Fitting a helical minibinder to a MADF domain

A protein surface rich in arginine and lysine poses a chemical choice. These side chains end in positive charges that can pair with acids, but their hydrocarbon stems can also lie against nonpolar groups. The site considered here, on an arthropod MADF domain-containing protein, mixes such residues with aromatic and aliphatic ones.

Target sequence: MEWSNDEVIEFLQLYEGYPQIWNPRHPGHKNRNIVHDAWKEIENKLSVKTDITEIKKKKDSLMATYRKLLNKVKASKGTGSGTKDVIQPDWFAYNAMSFLHGIYVAKKTISTEAAVASSINRFM

Starting 68-residue minibinder: DSIKDALRELDDEMDSIFQEIFDSLERLAARAEEEGNDEMEQRVLEFHMDMMDLHDKNWDIMDELLNQ

Computed backbone of the complex, before any changes:
Amino acid sequence: MEWSNDEVIEFLQLYEGYPQIWNPRHPGHKNRNIVHDAWKEIENKLSVKTDITEIKKKKDSLMATYRKLLNKVKASKGTGSGTKDVIQPDWFAYNAMSFLHGIYVAKKTISTEAAVASSINRFM
Amino acid sequence: DSIKDALRELDDEMDSIFQEIFDSLERLAARAEEEGNDEMEQRVLEFHMDMMDLHDKNWDIMDELLNQ
Repeated sequence: MEWSNDEVIEFLQLYEGYPQIWNPRHPGHKNRNIVHDAWKEIENKLSVKTDITEIKKKKDSLMATYRKLLNKVKASKGTGSGTKDVIQPDWFAYNAMSFLHGIYVAKKTISTEAAVASSINRFM
Repeated sequence: DSIKDALRELDDEMDSIFQEIFDSLERLAARAEEEGNDEMEQRVLEFHMDMMDLHDKNWDIMDELLNQ
């Protein structure tokens, strides 16, 4: 039930590797067998010896905290009070969950000029 | 023709609807960002997060129904 910070980080690193679970755009997300298999792999690889129901409960708790913090960060940038007012979360797992950022934010958050230059170089 | 077949059909329809919702929210967020409308971008982000949470809950309900 209680997980150490290191155990949480281990889970998040595993979870990131299974986008079929967390990315509704992933082609495997519609296939429930693929999603179930991914959870079985996480359960098998995780050093915390617990069942998948408890792992999913921990995931839901982490997601709730992450969503709250992401919302606060975005809100702090929108106040226009100056750069010192932008929230910098100090929650140990926040950066480890940054792979989820692309799901909630427009894909084109990078500079258009930088994105175009990068795309041209890759094709060449 | 079983109930499970109908549930799978509903699951596919619901997923398709949510994909369209996510596409629309992404376009709205991109437009708000382009226009520098930070308040609207924040509201769209919150809406997107709520819709993904709803989709996750519906996914779990369907999984319970399809597994039994």

Each new design was made from the best design so far and compared with it. All structures and effects on binding came from computation, and none was measured in an experiment.

The first design, D15L with D53T, was predicted to leave binding about the same. In the binder's first helix, leucine rested against target K30 as aspartate had. In the second helix, T53 replaced a salt bridge to target R67 with a hydrogen bond, suggesting that a charge was not essential there. Neither swap was kept.

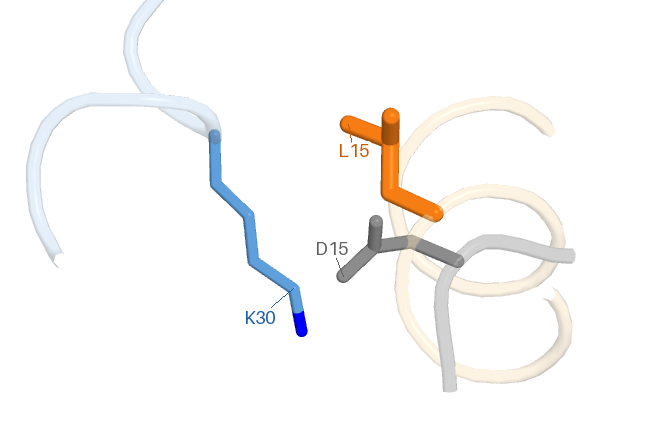
D15L beside target K30, with the old side chain in gray, the new one in orange and the target in blue. Here and below, any dashes link polar atoms that lie close in one sampled model; a bond that most other predictions lack is treated as absent in the text.

Pairing D53Q with D63Y greatly weakened predicted binding, and the pair was dropped. The original aspartates had formed salt bridges to target R67 and R32, respectively, and D63 had also hydrogen-bonded to target H36. The altered binder could not be placed reliably, so the loss of these interactions was only a possible explanation.

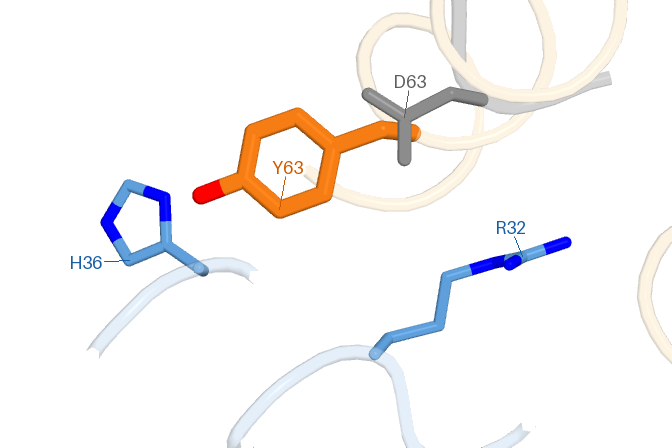
D63Y with target R32 and H36.

D15E and Q19L together made little difference to predicted binding. E15 only grazed target H29 and K30. L19 lay against target P24 and R25, where glutamine had made hydrogen bonds, and binder H55 gained contact with target P24 and H29. New packing may have offset the lost bonds, and the starting design stayed in place.

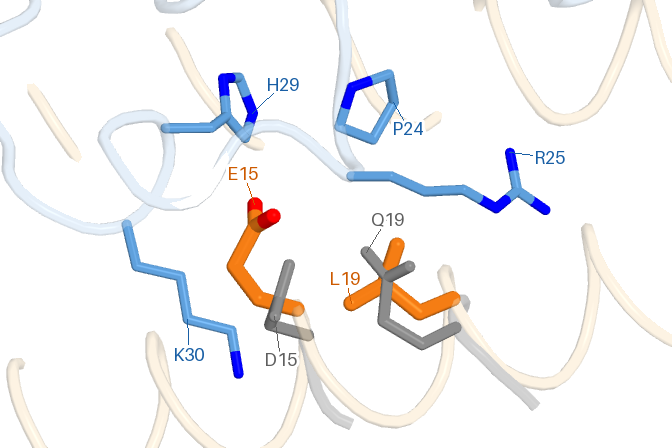
Q19L and D15E with target P24, R25, H29 and K30.

The combination of H48Y and D53F was predicted to strengthen binding. The binder shifted, and Y48 settled against target Y104, which histidine had hardly reached. F53 gave up the salt bridge to target R67 and packed against M63, R67 and L70. A ring plausibly suited this patch of nonpolar side chains and arginine stem, although the two swaps were not tested apart. Both were carried forward.

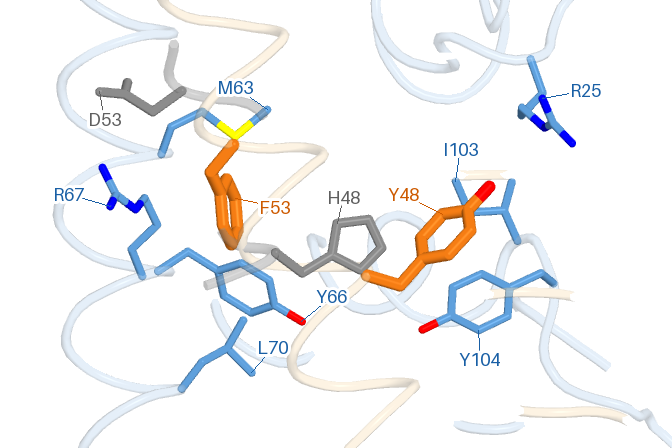
D53F and H48Y with target residues including M63, R67, L70 and Y104.

Adding D15M and L45Q improved predicted binding further. M15 lay against target K30, which aspartate had only brushed in the best design so far. Q45 lost leucine's contact with target Y104 and scarcely reached H101, while binder H55 gained a hydrogen bond to target H29. These mixed changes did not reveal which swap helped, and both were retained.

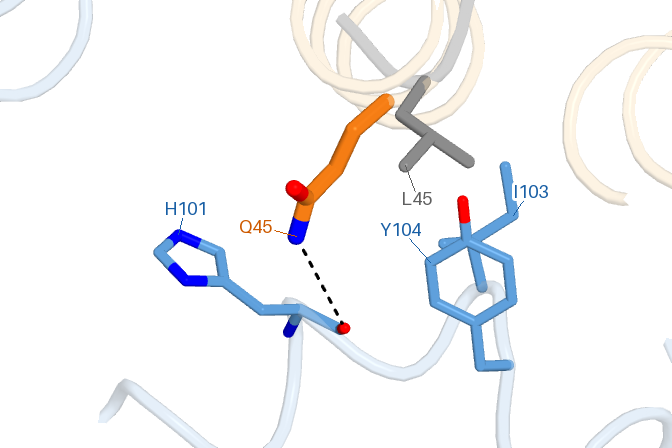
L45Q with target H101, I103 and Y104.

With L25Y and D50E, predicted binding was essentially unchanged. Y25 came only to the edge of target A106, while the longer acid at position 50 formed a salt bridge with target R67. The binder moved, gaining contacts along target residues 106 to 108 but losing some with R25 and Y104, perhaps an even trade. The swaps were set aside.

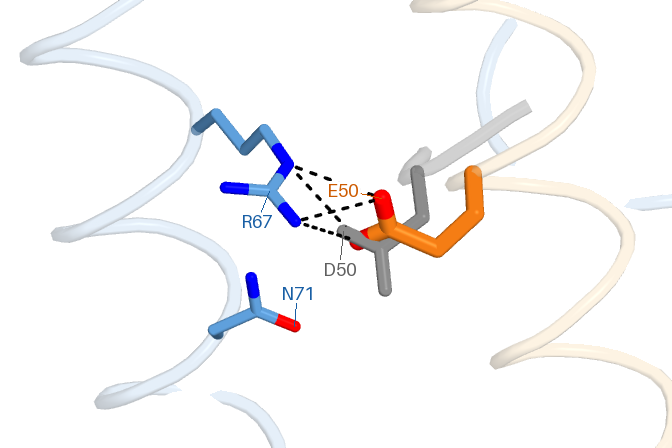
D50E with target R67 and N71.

D56E with W59Q was predicted to weaken binding sharply. E56 preserved a salt bridge to target K59 and added a hydrogen bond to target Y15. Tryptophan, however, had covered target H29, R32 and V35, whereas glutamine made only glancing contact with H29. Losing the broad ring seemed the likelier cause, and neither swap was kept.

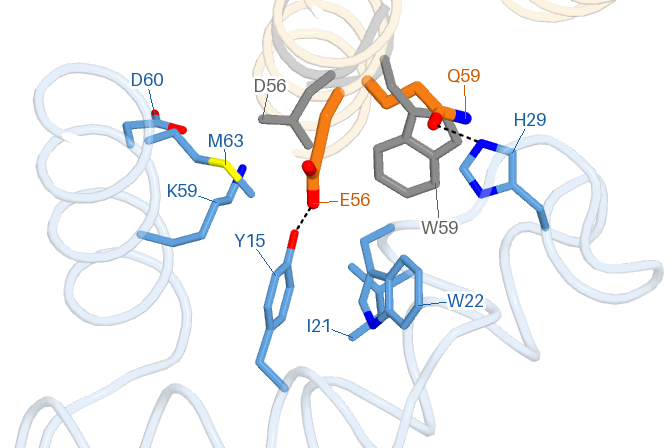
D56E and W59Q with target residues including Y15, H29 and K59.

A design carrying D23L and F53Y had weaker predicted binding and was discarded. L23 still touched target R25 but could not form a salt bridge, and binder Q19 lost its hydrogen bonds to that arginine. Y53 stayed on target R67 but left M63 and L70, possibly because its hydroxyl was awkward to bury. Either swap could have been responsible.

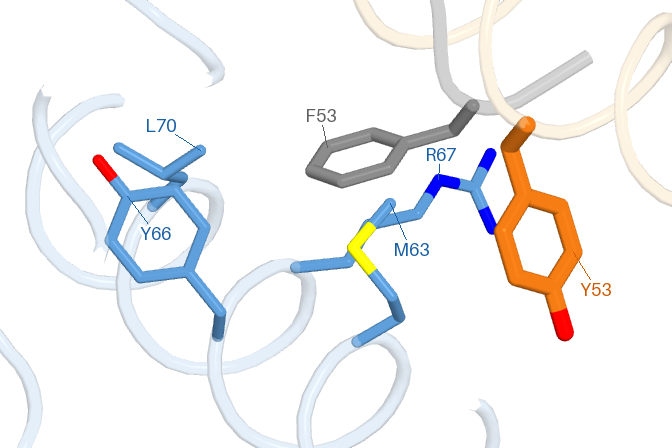
F53Y with target M63, Y66, R67 and L70.

F53Q alone caused a large fall in predicted binding strength. Where phenylalanine had spanned target M63, R67 and L70, glutamine merely skimmed M63, and the salt bridge from binder D60 to target K59 also disappeared. This single swap isolated the importance of position 53, where a flexible amide apparently could not replace the ring's packing. F53 stayed.

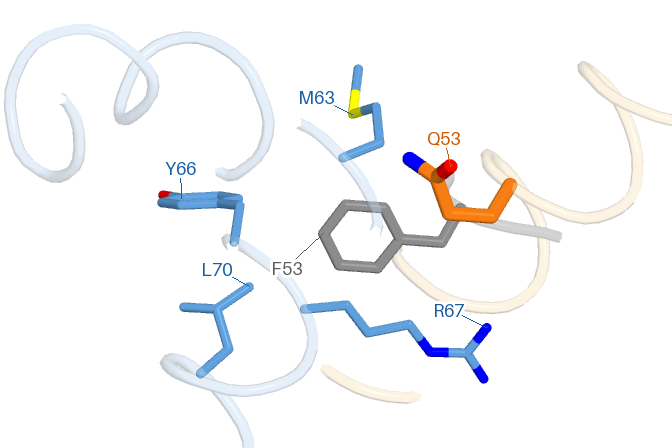
F53Q with target M63, Y66, R67 and L70.

Q19D and H55R were together predicted to weaken binding. D19 gained salt bridges to target R25 and K30 but gave up glutamine's hydrogen bonds, including one to the backbone of target P24. R55 lost histidine's contacts with target P24 and H29 and brought a positive charge near R32. The new ion pairs seemingly did not repay these costs, and the design was rejected.

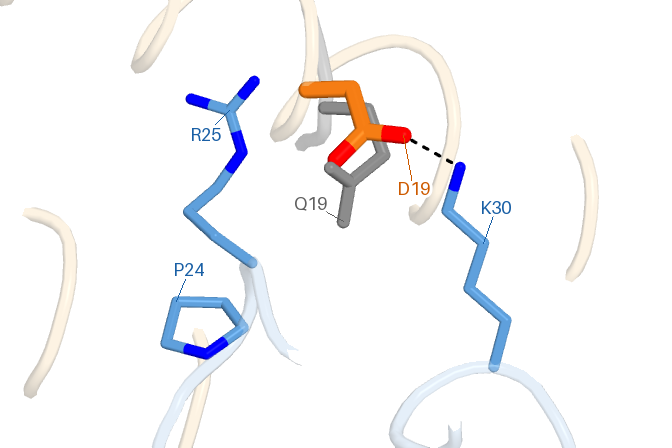
Q19D with target P24, R25 and K30.

Restoring two starting residues, through Q45L and Y48H, also lowered predicted affinity. Leucine packed against target Y104 and V105, but histidine found no lasting partner, whereas tyrosine had rested on target I103 in the best design so far. The result suggested a useful role for the tyrosine without excluding one for the glutamine. Q45 and Y48 both remained.

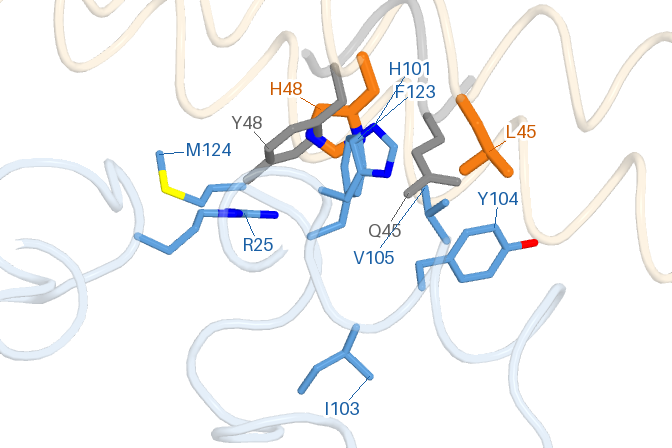
Q45L and Y48H with target residues including H101, I103, Y104 and V105.

Predicted binding weakened when M49Q was combined with F53W. In a shifted pose, Q49 exchanged methionine's contacts with target L100 and H101 for a hydrogen bond to N71 and contact with Y104. W53 touched target R67 but no longer M63 or L70, so the larger ring may have fitted the patch less well. Neither swap was adopted.

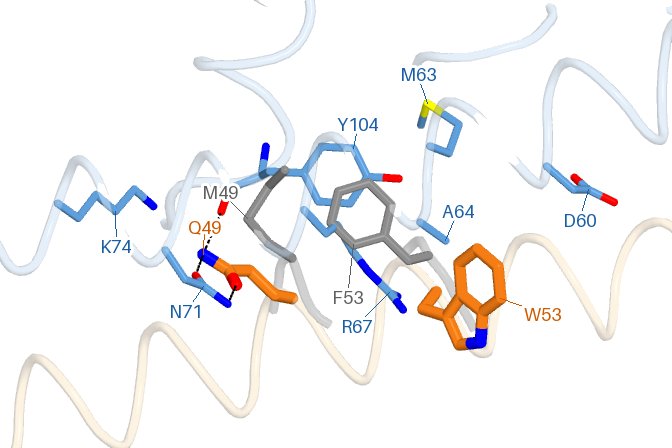
F53W and M49Q with target residues including M63, R67, N71 and Y104.

The single swap F53E was predicted to weaken binding and was not kept. Glutamate lay along target R67 and formed a salt bridge with it, but the binder shifted and the packing on target M63 and L70 was lost. The charge pair may explain why glutamate cost less than glutamine had, though it still fell short of phenylalanine.

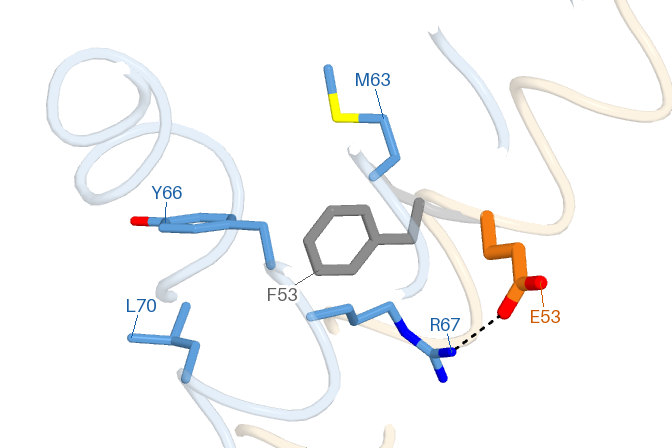
F53E with target M63, Y66, R67 and L70.

Reversing a charge with E26R had no clear effect on predicted binding. A salt bridge to target R25 gave way to neighboring positive charges, and binder Q19 lost its hydrogen bonds to target P24 and R25. In apparent compensation, R26 packed against target R25 and I103 and hydrogen-bonded to the I103 backbone. E26 was retained.

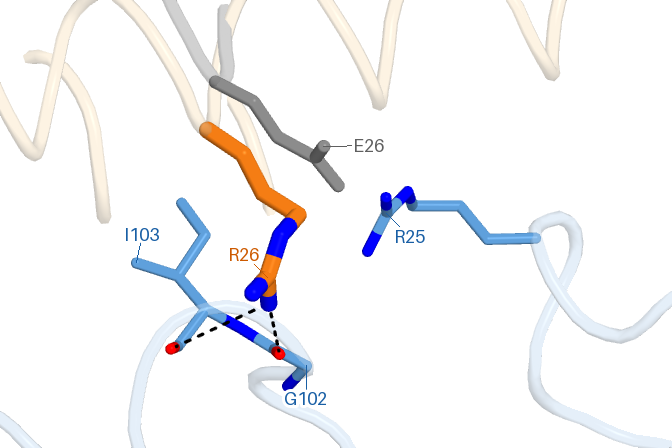
E26R with target R25, G102 and I103.

R43Q with W59Y was predicted to strengthen binding, and this became the best design so far. Y59 preserved tryptophan's contacts with target H29, R32 and V35 and added a hydrogen bond to the H29 backbone, although binder D63 lost its bond to target H36. Position 43 made no persistent contact before or after. The tyrosine offered the more visible explanation, but removing a positive charge from the partner of a basic surface could also have helped.

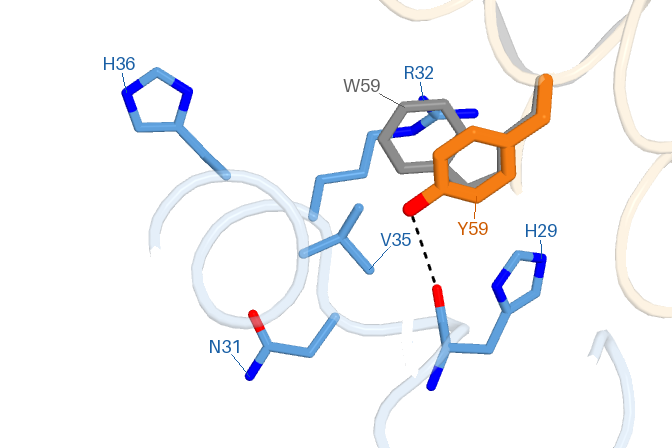
W59Y with target H29, N31, R32, V35 and H36.

M62I left predicted binding much as it was. The branched isoleucine leaned on target R32 as methionine had, while binder L66 lost contact with that residue. Either nonpolar side chain seemed acceptable beside the arginine, and M62 stayed.

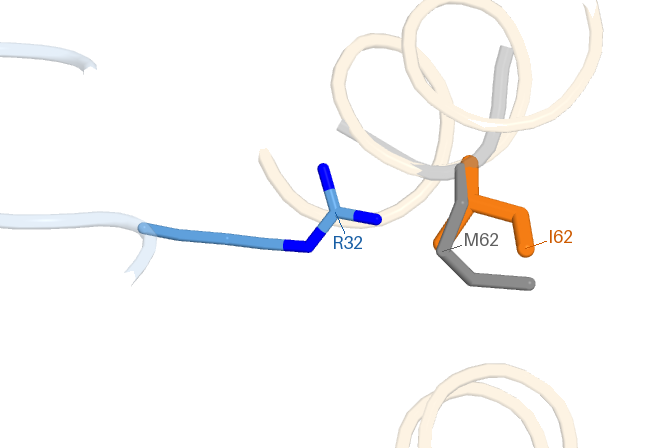
M62I with target R32.

F22I strengthened predicted binding and was carried forward. Phenylalanine had contacted target P24 and R25, whereas isoleucine touched only R25. The binder shifted, bringing its F18 onto target P24 and letting its Q45 hydrogen-bond to the backbone of target A106. Some contacts were lost, including that of binder M15 with target K30 and the salt bridge from binder E46 to target K74. The smaller side chain probably helped by allowing the helices to settle differently.

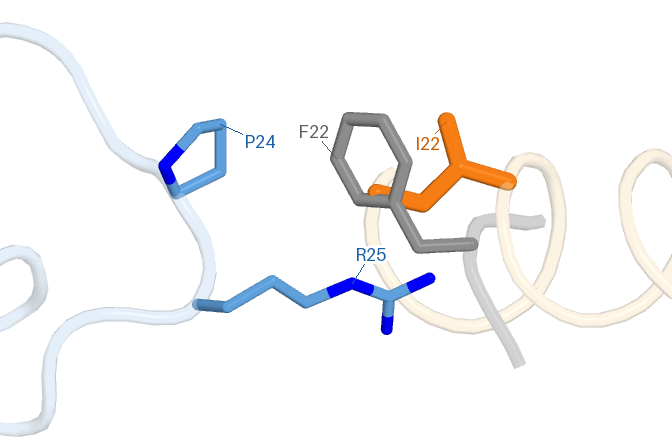
F22I with target P24 and R25.

Y48E together with F53Y was predicted to weaken binding greatly. E48 only skirted target residues 103 to 106, where tyrosine had packed on Y104. F53 had by now nestled among target M63, Y66, R67, L70 and Y104, but Y53 reached just A64 and R67. Disturbing both aromatic contacts at once may account for the size of the loss, and the swaps were discarded.

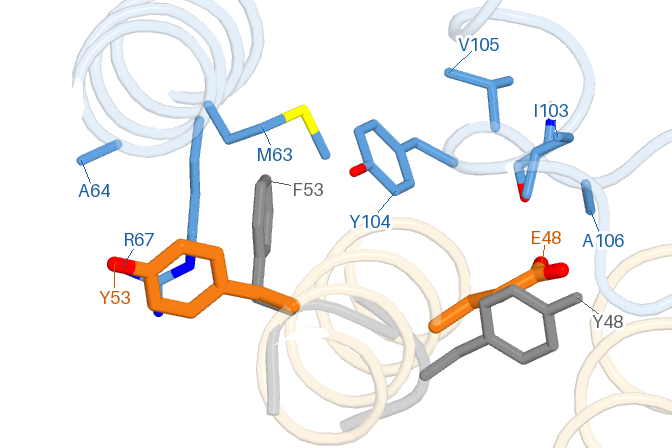
F53Y and Y48E with target residues including M63, A64, R67 and Y104.

The best design overall carried D15M, F22I, R43Q, L45Q, H48Y, D53F and W59Y. It was predicted to bind far more strongly than the starting design, and its interface was modelled with confidence.

Its sequence: DSIKDALRELDDEMMSIFQEIIDSLERLAARAEEEGNDEMEQQVQEFYMDMMFLHDKNYDIMDELLNQ

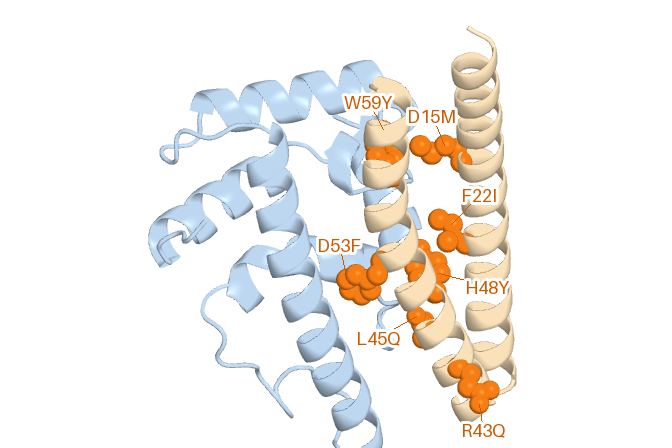
The whole final complex, with the target in pale blue, the binder in pale orange and the side chains that differ from the start as orange spheres.

For this target, the predictions favored nonpolar packing supported by hydrogen bonds and acids. The clearest preference was for phenylalanine at binder position 53, against target M63, Y66, R67, L70 and Y104. Nearby, binder Y48 and M52 also met target Y104. Position 59 appeared to need an aromatic ring over target H29, R32 and V35, with tyrosine adding a backbone hydrogen bond, although the evidence at 48 and 59 came from paired swaps. At position 22, isoleucine was preferred to phenylalanine.

Around these contacts, the favored design used Q19, Q45 and H55 to hydrogen-bond to target loops. Its acids paired with the basic surface: D23 and E26 with target R25, D11 and D63 with target R32, D50 with target R67, and D56 and D60 with target K59. The predictions disfavored glutamine or glutamate at 53, as well as every design with tyrosine or tryptophan there. They also went against designs that gave up Y48, removed the ring at 59, or put charges at both 19 and 55. Even on so positive a surface, a new salt bridge was no assurance of stronger predicted binding.